# Side-chain substitutions in a minibinder against a nematode spectrin repeat protein

A helical surface that mixes hydrocarbon with charge poses a twofold problem: a binder must cover the nonpolar side chains without stranding the charged ones away from water. Here that surface belongs to a spectrin repeat-containing domain protein from Strongyloidea, and the binder is a 70-residue miniprotein.

Target sequence, possibly a single domain: MQRHDEFVHGMRAVEKQVAELCREAERLWTAFPNTREHLEVRKMDMEEQLKDILEGTRRHHERLQHMESLQAYFQEYRELMQWMKAMQATMTSEQLPRDVVGCEALARRHDEYNVEMQGRKSHIDEFTRQGKQMIQAGHVLSQEIGEKVR

Starting binder: MTDEEFDRDVDELERRASPEQRPYIRRLRRLSKRPIRPLEGLGGGSEASRAFASRLRRAVVALLADVVRQ

In silico complex, binder last:
Amino acid sequence: MQRHDEFVHGMRAVEKQVAELCREAERLWTAFPNTREHLEVRKMDMEEQLKDILEGTRRHHERLQHMESLQAYFQEYRELMQWMKAMQATMTSEQLPRDVVGCEALARRHDEYNVEMQGRKSHIDEFTRQGKQMIQAGHVLSQEIGEKVR
Amino acid sequence: MTDEEFDRDVDELERRASPEQRPYIRRLRRLSKRPIRPLEGLGGGSEASRAFASRLRRAVVALLADVVRQ
């Protein structure tokens, strides 16, 4: 969030600087019209270079945001896996009750874990689907990043 | 193009320019030297800012040279 706002602010500052330069070039054309043809070429070149840099920077920003989303996904996945391991350990350690009351308490706890597991099933499936999509998208972006570095 | 190279080129152009041209040259120099904030946190952001600044300065010098050379 904070990083995105700083990016947008920086892009606007660059656009403003180029717009001011283009206005001054237009003032030069008006004041000294016998050089107009060369000045138009130079202005168009500056505008084209700005557009290329802004587009490349926007694409870079999108790739970094995707990388951040992937990192958040893997952290959530790790937490889910740790939760599942803790759940399994709890159920295993509680499988040897000493009396009838203990068996009934274990059965209730097991039922509670099963209900929670079912409620999380669709959530886990959605995380898995999103992870596959992010990995596929990240692979494409990684190839693009490598091409630009070369 | 470094700041030093840019200032040297623009100083020569201002010296050759007519009195009517000099205010425009000074204004463009000032606008061209305004720092481009690095696109930090974007990887290569500092390098991209330097590349943009170098391209912009070269374009401005070429534009001014066309005006003065006439």

All structures and affinity changes described here come from computation, not experiment. Each round modifies the reference, meaning the best design so far. At the outset, the binder's second and third helices lie against a strip of target residues including Leu21, Leu28, Phe32, Leu39 and Met46, bordered by charged residues such as Glu24 and Arg42.

## Round 1: R55L and L63K

With R55L and L63K, predicted affinity is lower, and the reference stands. In the starting design, binder Arg55 rests against target Gln49 and Ile53, and binder Leu63 against target Leu39 and Arg42. The variant cannot be placed reliably. A lysine near that arginine and leucine is plausibly unfavorable, but either substitution could be responsible.

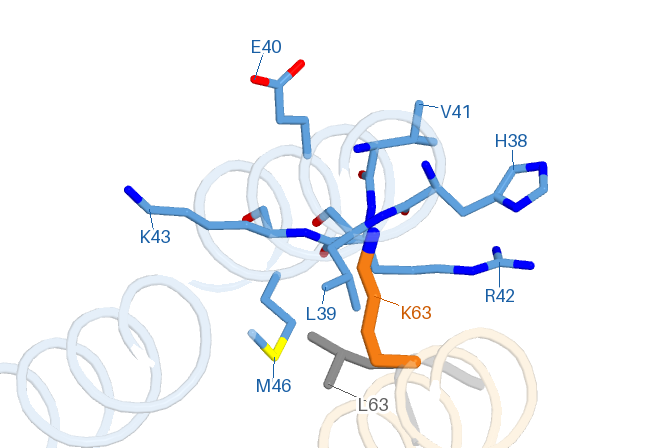
L63K, with the variant laid onto the earlier pose near target Leu39, Arg42 and Met46, shows the old side chain in gray, the new in orange and target residues in blue. Only one of the repeated predictions is pictured each time, with dashes for its possible hydrogen bonds; some don't hold up in repeat predictions, and the text doesn't count them.

## Round 2: I36L, R37E and L42A

Combining I36L, R37E and L42A leaves predicted affinity essentially unchanged, so none is kept. Binder position 36 only grazes the target, and position 37 has no stable contact with either charge. In the binder's loop, Ala42 retains leucine's contact with target Phe7 and adds a backbone hydrogen bond to target His61. Elsewhere, binder Arg34 loses its salt bridge to target Glu20.

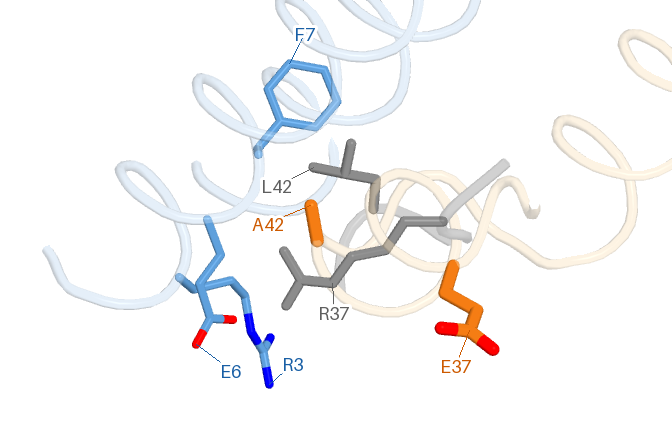
L42A and R37E are shown near target Arg3, Glu6 and Phe7, with the old binder laid onto the new pose.

## Round 3: L42F and F52Q

L42F with F52Q gives about the same predicted affinity, and the reference is retained. Binder Phe42 reaches target Leu64 as well as Phe7. Binder Gln52 keeps the contact with target Ile53 but gives up those its aromatic predecessor made with Val14 and Val18. The effects may cancel, or both may be small.

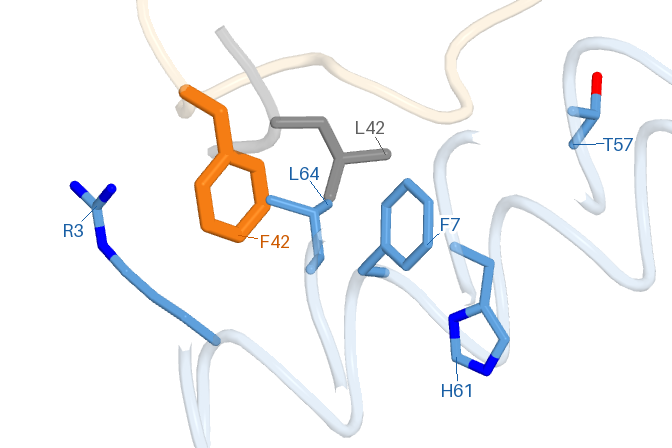
L42F is shown with target Phe7, His61 and Leu64.

## Round 4: L63Y

Predicted affinity is lower for L63Y, which is discarded. Where binder Leu63 met target Leu39 and Arg42, no dependable pose emerges for tyrosine. This lone substitution shows that the position is sensitive, perhaps because a rigid ring bearing a hydroxyl fits poorly there.

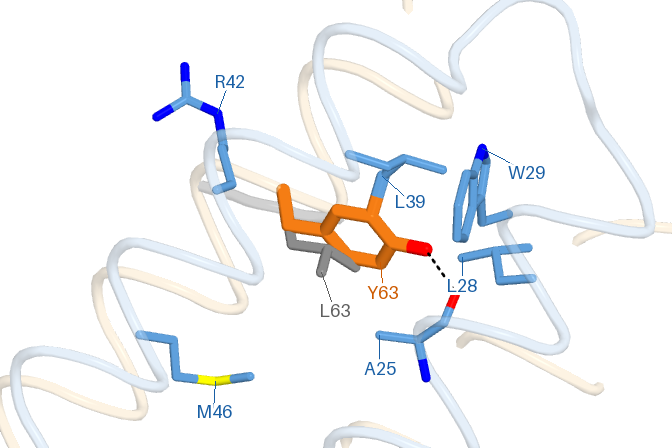
L63Y is shown among target Leu28, Trp29, Leu39 and Arg42.

## Round 5: L42M and G43S

L42M and G43S make no appreciable difference to predicted affinity and are not adopted. Binder Met42 trades target Phe7 for His61 and Leu64, while binder Ser43 forms a backbone hydrogen bond with target His60, which glycine only brushed. The loop seems able to exchange partners at little cost or benefit.

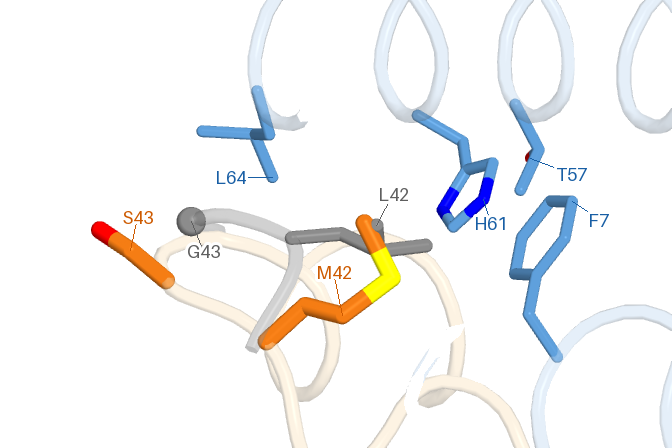
L42M and G43S are shown with target Phe7, His61 and Leu64.

## Round 6: F52K

F52K yields higher predicted affinity and becomes the reference. Phenylalanine lay against target Val14, Val18 and Ile53. Binder Lys52 keeps only Ile53 of these but forms a salt bridge with target Asp52, despite the nearby positive charge of target Arg59. Binder Arg55 also gains a salt bridge to Asp52 and a hydrogen bond to target Gln49. Charge pairing may explain the gain, since neutral glutamine, tested alongside L42F, brought none.

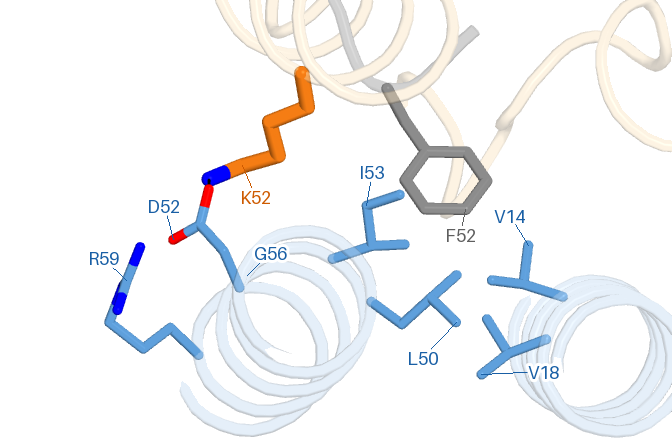
F52K is shown with target Val14, Val18, Asp52, Ile53 and Arg59.

## Round 7: L31A

After L31A, predicted affinity is about level with the reference, which stays in place. The smaller binder Ala31 loses target Glu20 but still touches Leu21. Binder Leu28 and Ser32 also come into contact with target Leu21, possibly making up for the trimmed side chain.

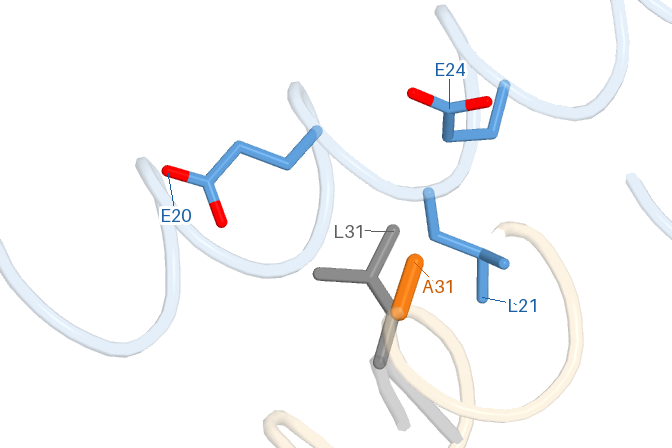
L31A is shown beside target Glu20, Leu21 and Glu24.

## Round 8: R55F, A62G and L63M

Predicted affinity is higher with R55F, A62G and L63M, and all three are carried forward. The pose shifts. Binder Leu63 touched target Leu28, Trp29 and Arg42 in the reference; Met63 leaves Trp29 and adds Ala25, Leu39 and Met46, as a flexible nonpolar chain might in an uneven pocket. Binder Gly62 makes a backbone hydrogen bond to target Arg42, where alanine simply packed.

Binder Phe55 lies against target Gln49 without arginine's hydrogen bond, and target Asp52 loses its salt bridges to binder positions 52 and 55. Better packing may outweigh these losses, although no single substitution can be credited.

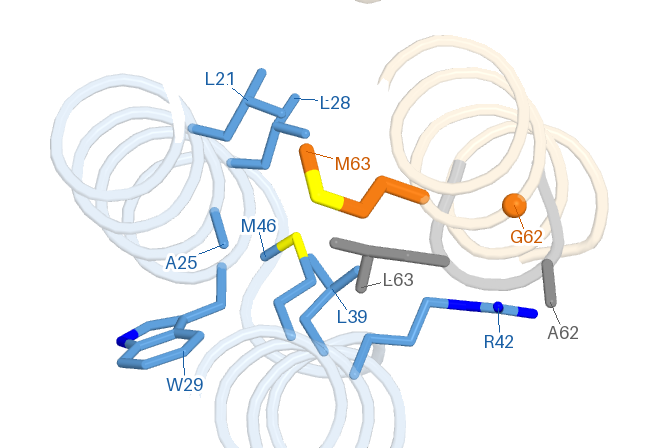
L63M and A62G are shown with target Ala25, Leu28, Leu39, Arg42 and Met46.

## Round 9: E20D and I36V

E20D and I36V leave predicted affinity much as it was and are set aside. Both shorten peripheral side chains. Binder Asp20 skims target Phe32 as glutamate did, and binder Val36 loses a marginal contact with target Gln17.

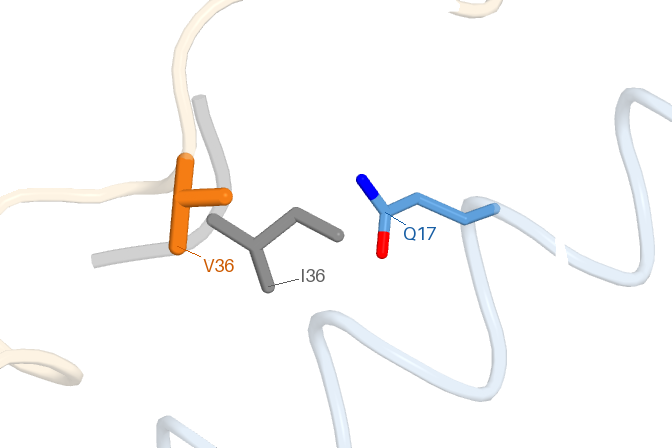
I36V is shown near target Gln17.

## Round 10: L28F

For L28F, predicted affinity is lower, and the reference is unchanged. Binder Leu28 touched target Glu24, whereas the phenylalanine ring also covers target Leu21, Ala25 and Leu28. This broader contact does not account for the decline.

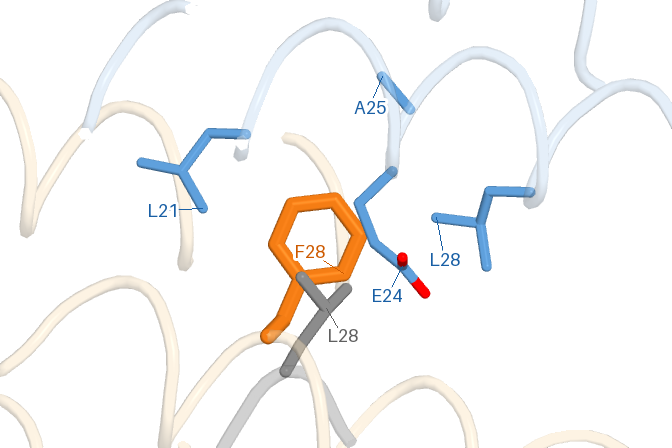
L28F is shown against target Leu21, Glu24, Ala25 and Leu28.

## Round 11: P38A

P38A produces higher predicted affinity and joins the reference. Binder Pro38 had no lasting target contact, and alanine only just reaches target Val14 and Gln17, so the benefit is probably indirect. Replacing proline restores a backbone NH and may let the second helix settle differently. The pose does shift: binder Pro35 meets target Gln17, and binder Lys52 regains target Asp52 and hydrogen-bonds to Gln49, while binder Arg34 loses its salt bridge to target Glu20.

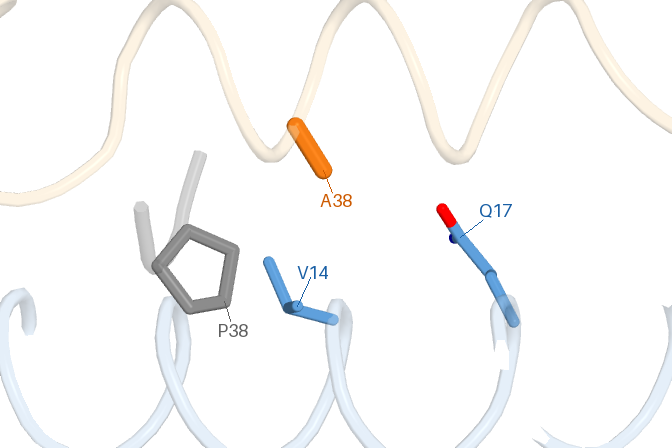
P38A is shown near target Val14 and Gln17, with the old binder laid onto the new pose.

## Round 12: E20M and A59L

With E20M and A59L, predicted affinity is far lower, and both are dropped. Binder Met20 has less contact with target Phe32 than glutamate had. Binder Leu59 touches target Met46, as alanine did, but binder Phe55 loses target Asp45 and Met46, and the Lys52 salt bridge to the target breaks. Leucine's shape may disturb its neighbors, though its effect is not isolated.

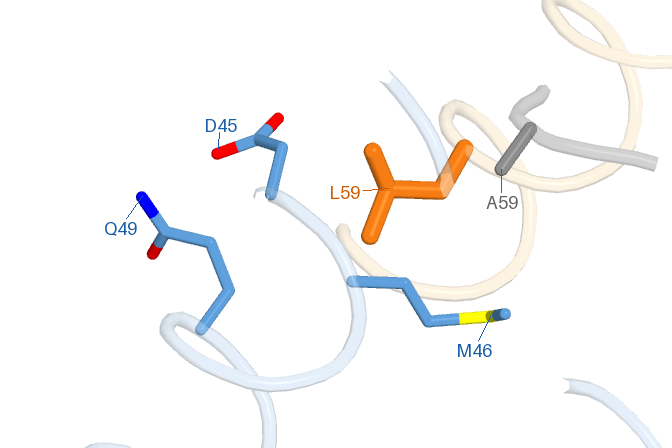
A59L is shown with target Asp45, Met46 and Gln49.

## Round 13: L28F and L31A

Together, L28F and L31A give higher predicted affinity and form the new reference. Binder Phe28 extends leucine's contacts with target Leu21 and Glu24 to target Ala25 and Leu28, while binder Ala31 stays against target Glu24. Binder Ala38 and Leu42 now pack against target Val14.

Separately, L28F was unfavorable and L31A neutral. Alanine, about a helical turn away, may make room for the ring. The reference has also changed since those rounds, notably by P38A, so this coupling remains an inference.

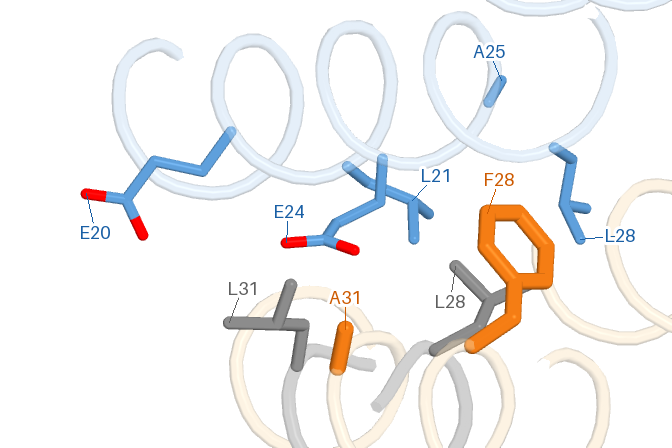
L28F and L31A are shown with target Leu21, Glu24, Ala25 and Leu28.

## Round 14: E20R, Y24H and A59I

Predicted affinity hardly moves with E20R, Y24H and A59I, so the reference is kept. Binder Arg20 improves on glutamate's glancing contact with target Phe32 and hydrogen-bonds to the backbone of target Ala31. Binder His24 preserves tyrosine's contacts with both. Binder Ile59 adds target Arg42 and Asp45 to Met46, but binder Phe55 loses target Met46 and Leu50. As with Leu59, a larger residue here coincides with lost Phe55 contacts, perhaps offset this time.

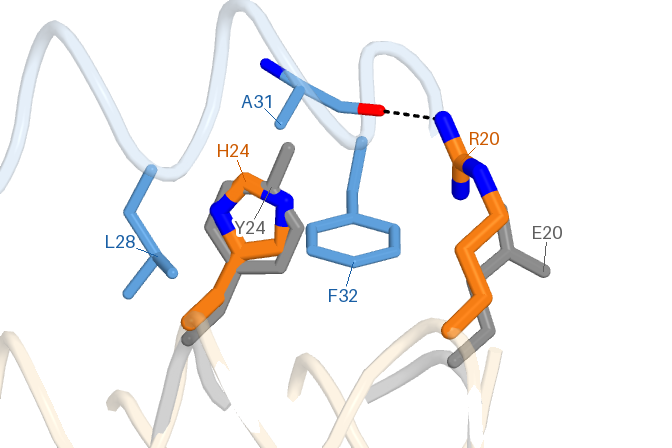
Y24H and E20R are shown near target Leu28, Ala31 and Phe32.

## Round 15: R27K, P35K and L39F

R27K, P35K and L39F result in much lower predicted affinity and are rejected. The variant's placement is too uncertain to assign contacts. In the reference, binder Arg27 pairs with target Glu24, binder Pro35 sits against target Gln17, Val18 and Leu21, and binder Leu39 grazes target Val14, Leu50 and Ile53. A lysine on the largely nonpolar patch under Pro35 is one possible cause, but the other substitutions may contribute.

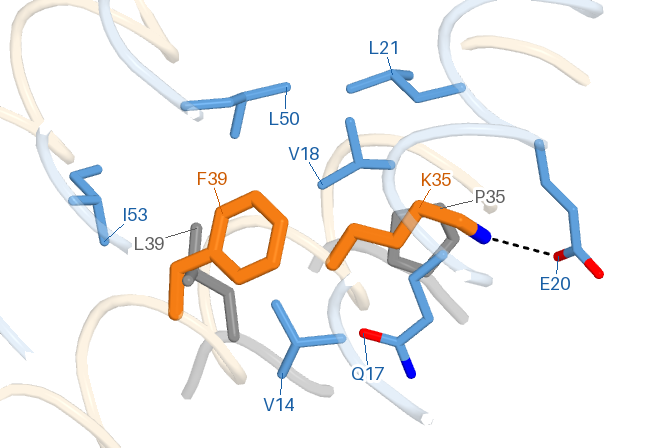
P35K and L39F are shown near target Val14, Gln17, Val18, Leu21 and Ile53.

## Round 16: Q21M, A38I and M63W

Predicted affinity is far lower with Q21M, A38I and M63W, and none is retained. Binder Met21 keeps glutamine's contact with target Phe32. Binder Ile38 reaches beyond target Val14 to Gly10 and Ala13, while binder Pro35 and Leu42 lose target Leu21 and Val14, respectively. Binder Trp63 gains target Leu28 but gives up methionine's contacts with Lys43 and Met46. Added bulk at position 38, 63 or both may hold the helices apart.

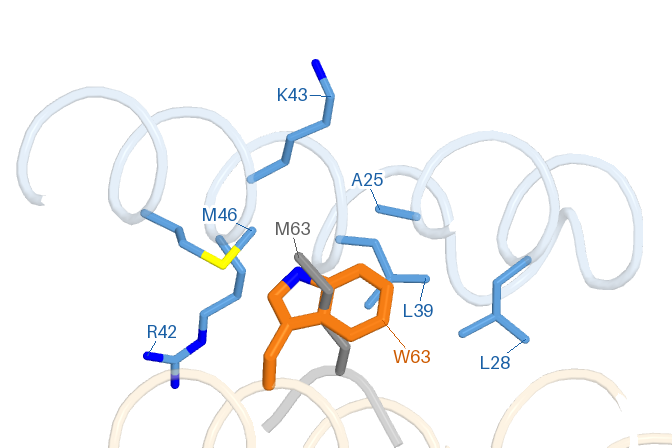
M63W is shown among target Ala25, Leu28, Leu39, Arg42, Lys43 and Met46.

## The final design and what the target favors

The best design is the reference from round 13, carrying L28F, L31A, P38A, F52K, R55F, A62G and L63M. Its predicted affinity is far higher than that of the starting binder, and its interface is modelled with confidence.

Final binder: MTDEEFDRDVDELERRASPEQRPYIRRFRRASKRPIRALEGLGGGSEASRAKASFLRRAVVGMLADVVRQ

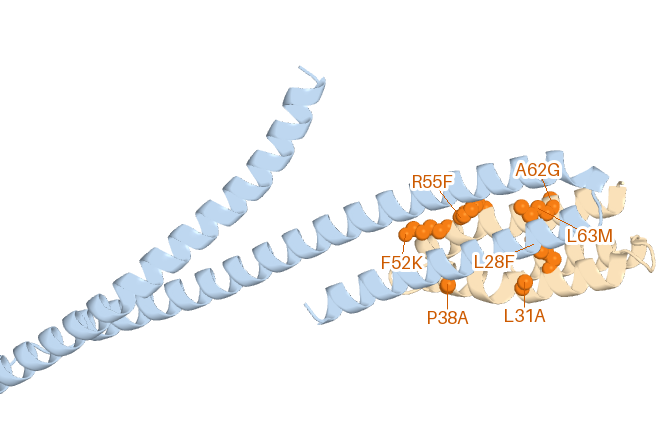
The final complex shows the target in pale blue and the binder in pale orange, with side chains that differ from the start as orange spheres.

The predictions favor nonpolar coverage by both binder helices. On the second, Phe28, accompanied by a small Ala31, covers target Leu21, Ala25 and Leu28, while Pro35 and Ala38 meet target Val18 and Val14. On the third, a flexible Met63 beside Gly62 lies among target Ala25, Leu39 and Met46, and Phe55 spans target Met46, Leu50 and Ile53.

Polar groups suit the margins. Lysine is favored over phenylalanine at binder position 52, where it ends up hydrogen-bonded to target Thr57. Binder Arg27 and Asp66 pair with target Glu24 and Arg42, although neither is tested alone. Binder positions 36, 37 and 42 appear tolerant.

The predictions argue against tyrosine at binder position 63, proline at 38, and introducing Phe28 on its own. On evidence from combined substitutions only, they also discourage lysine or tryptophan at 63, lysine at 35, isoleucine at 38 and leucine at 59. They favor side chains that fit alongside their neighbors over those that merely touch more of the target.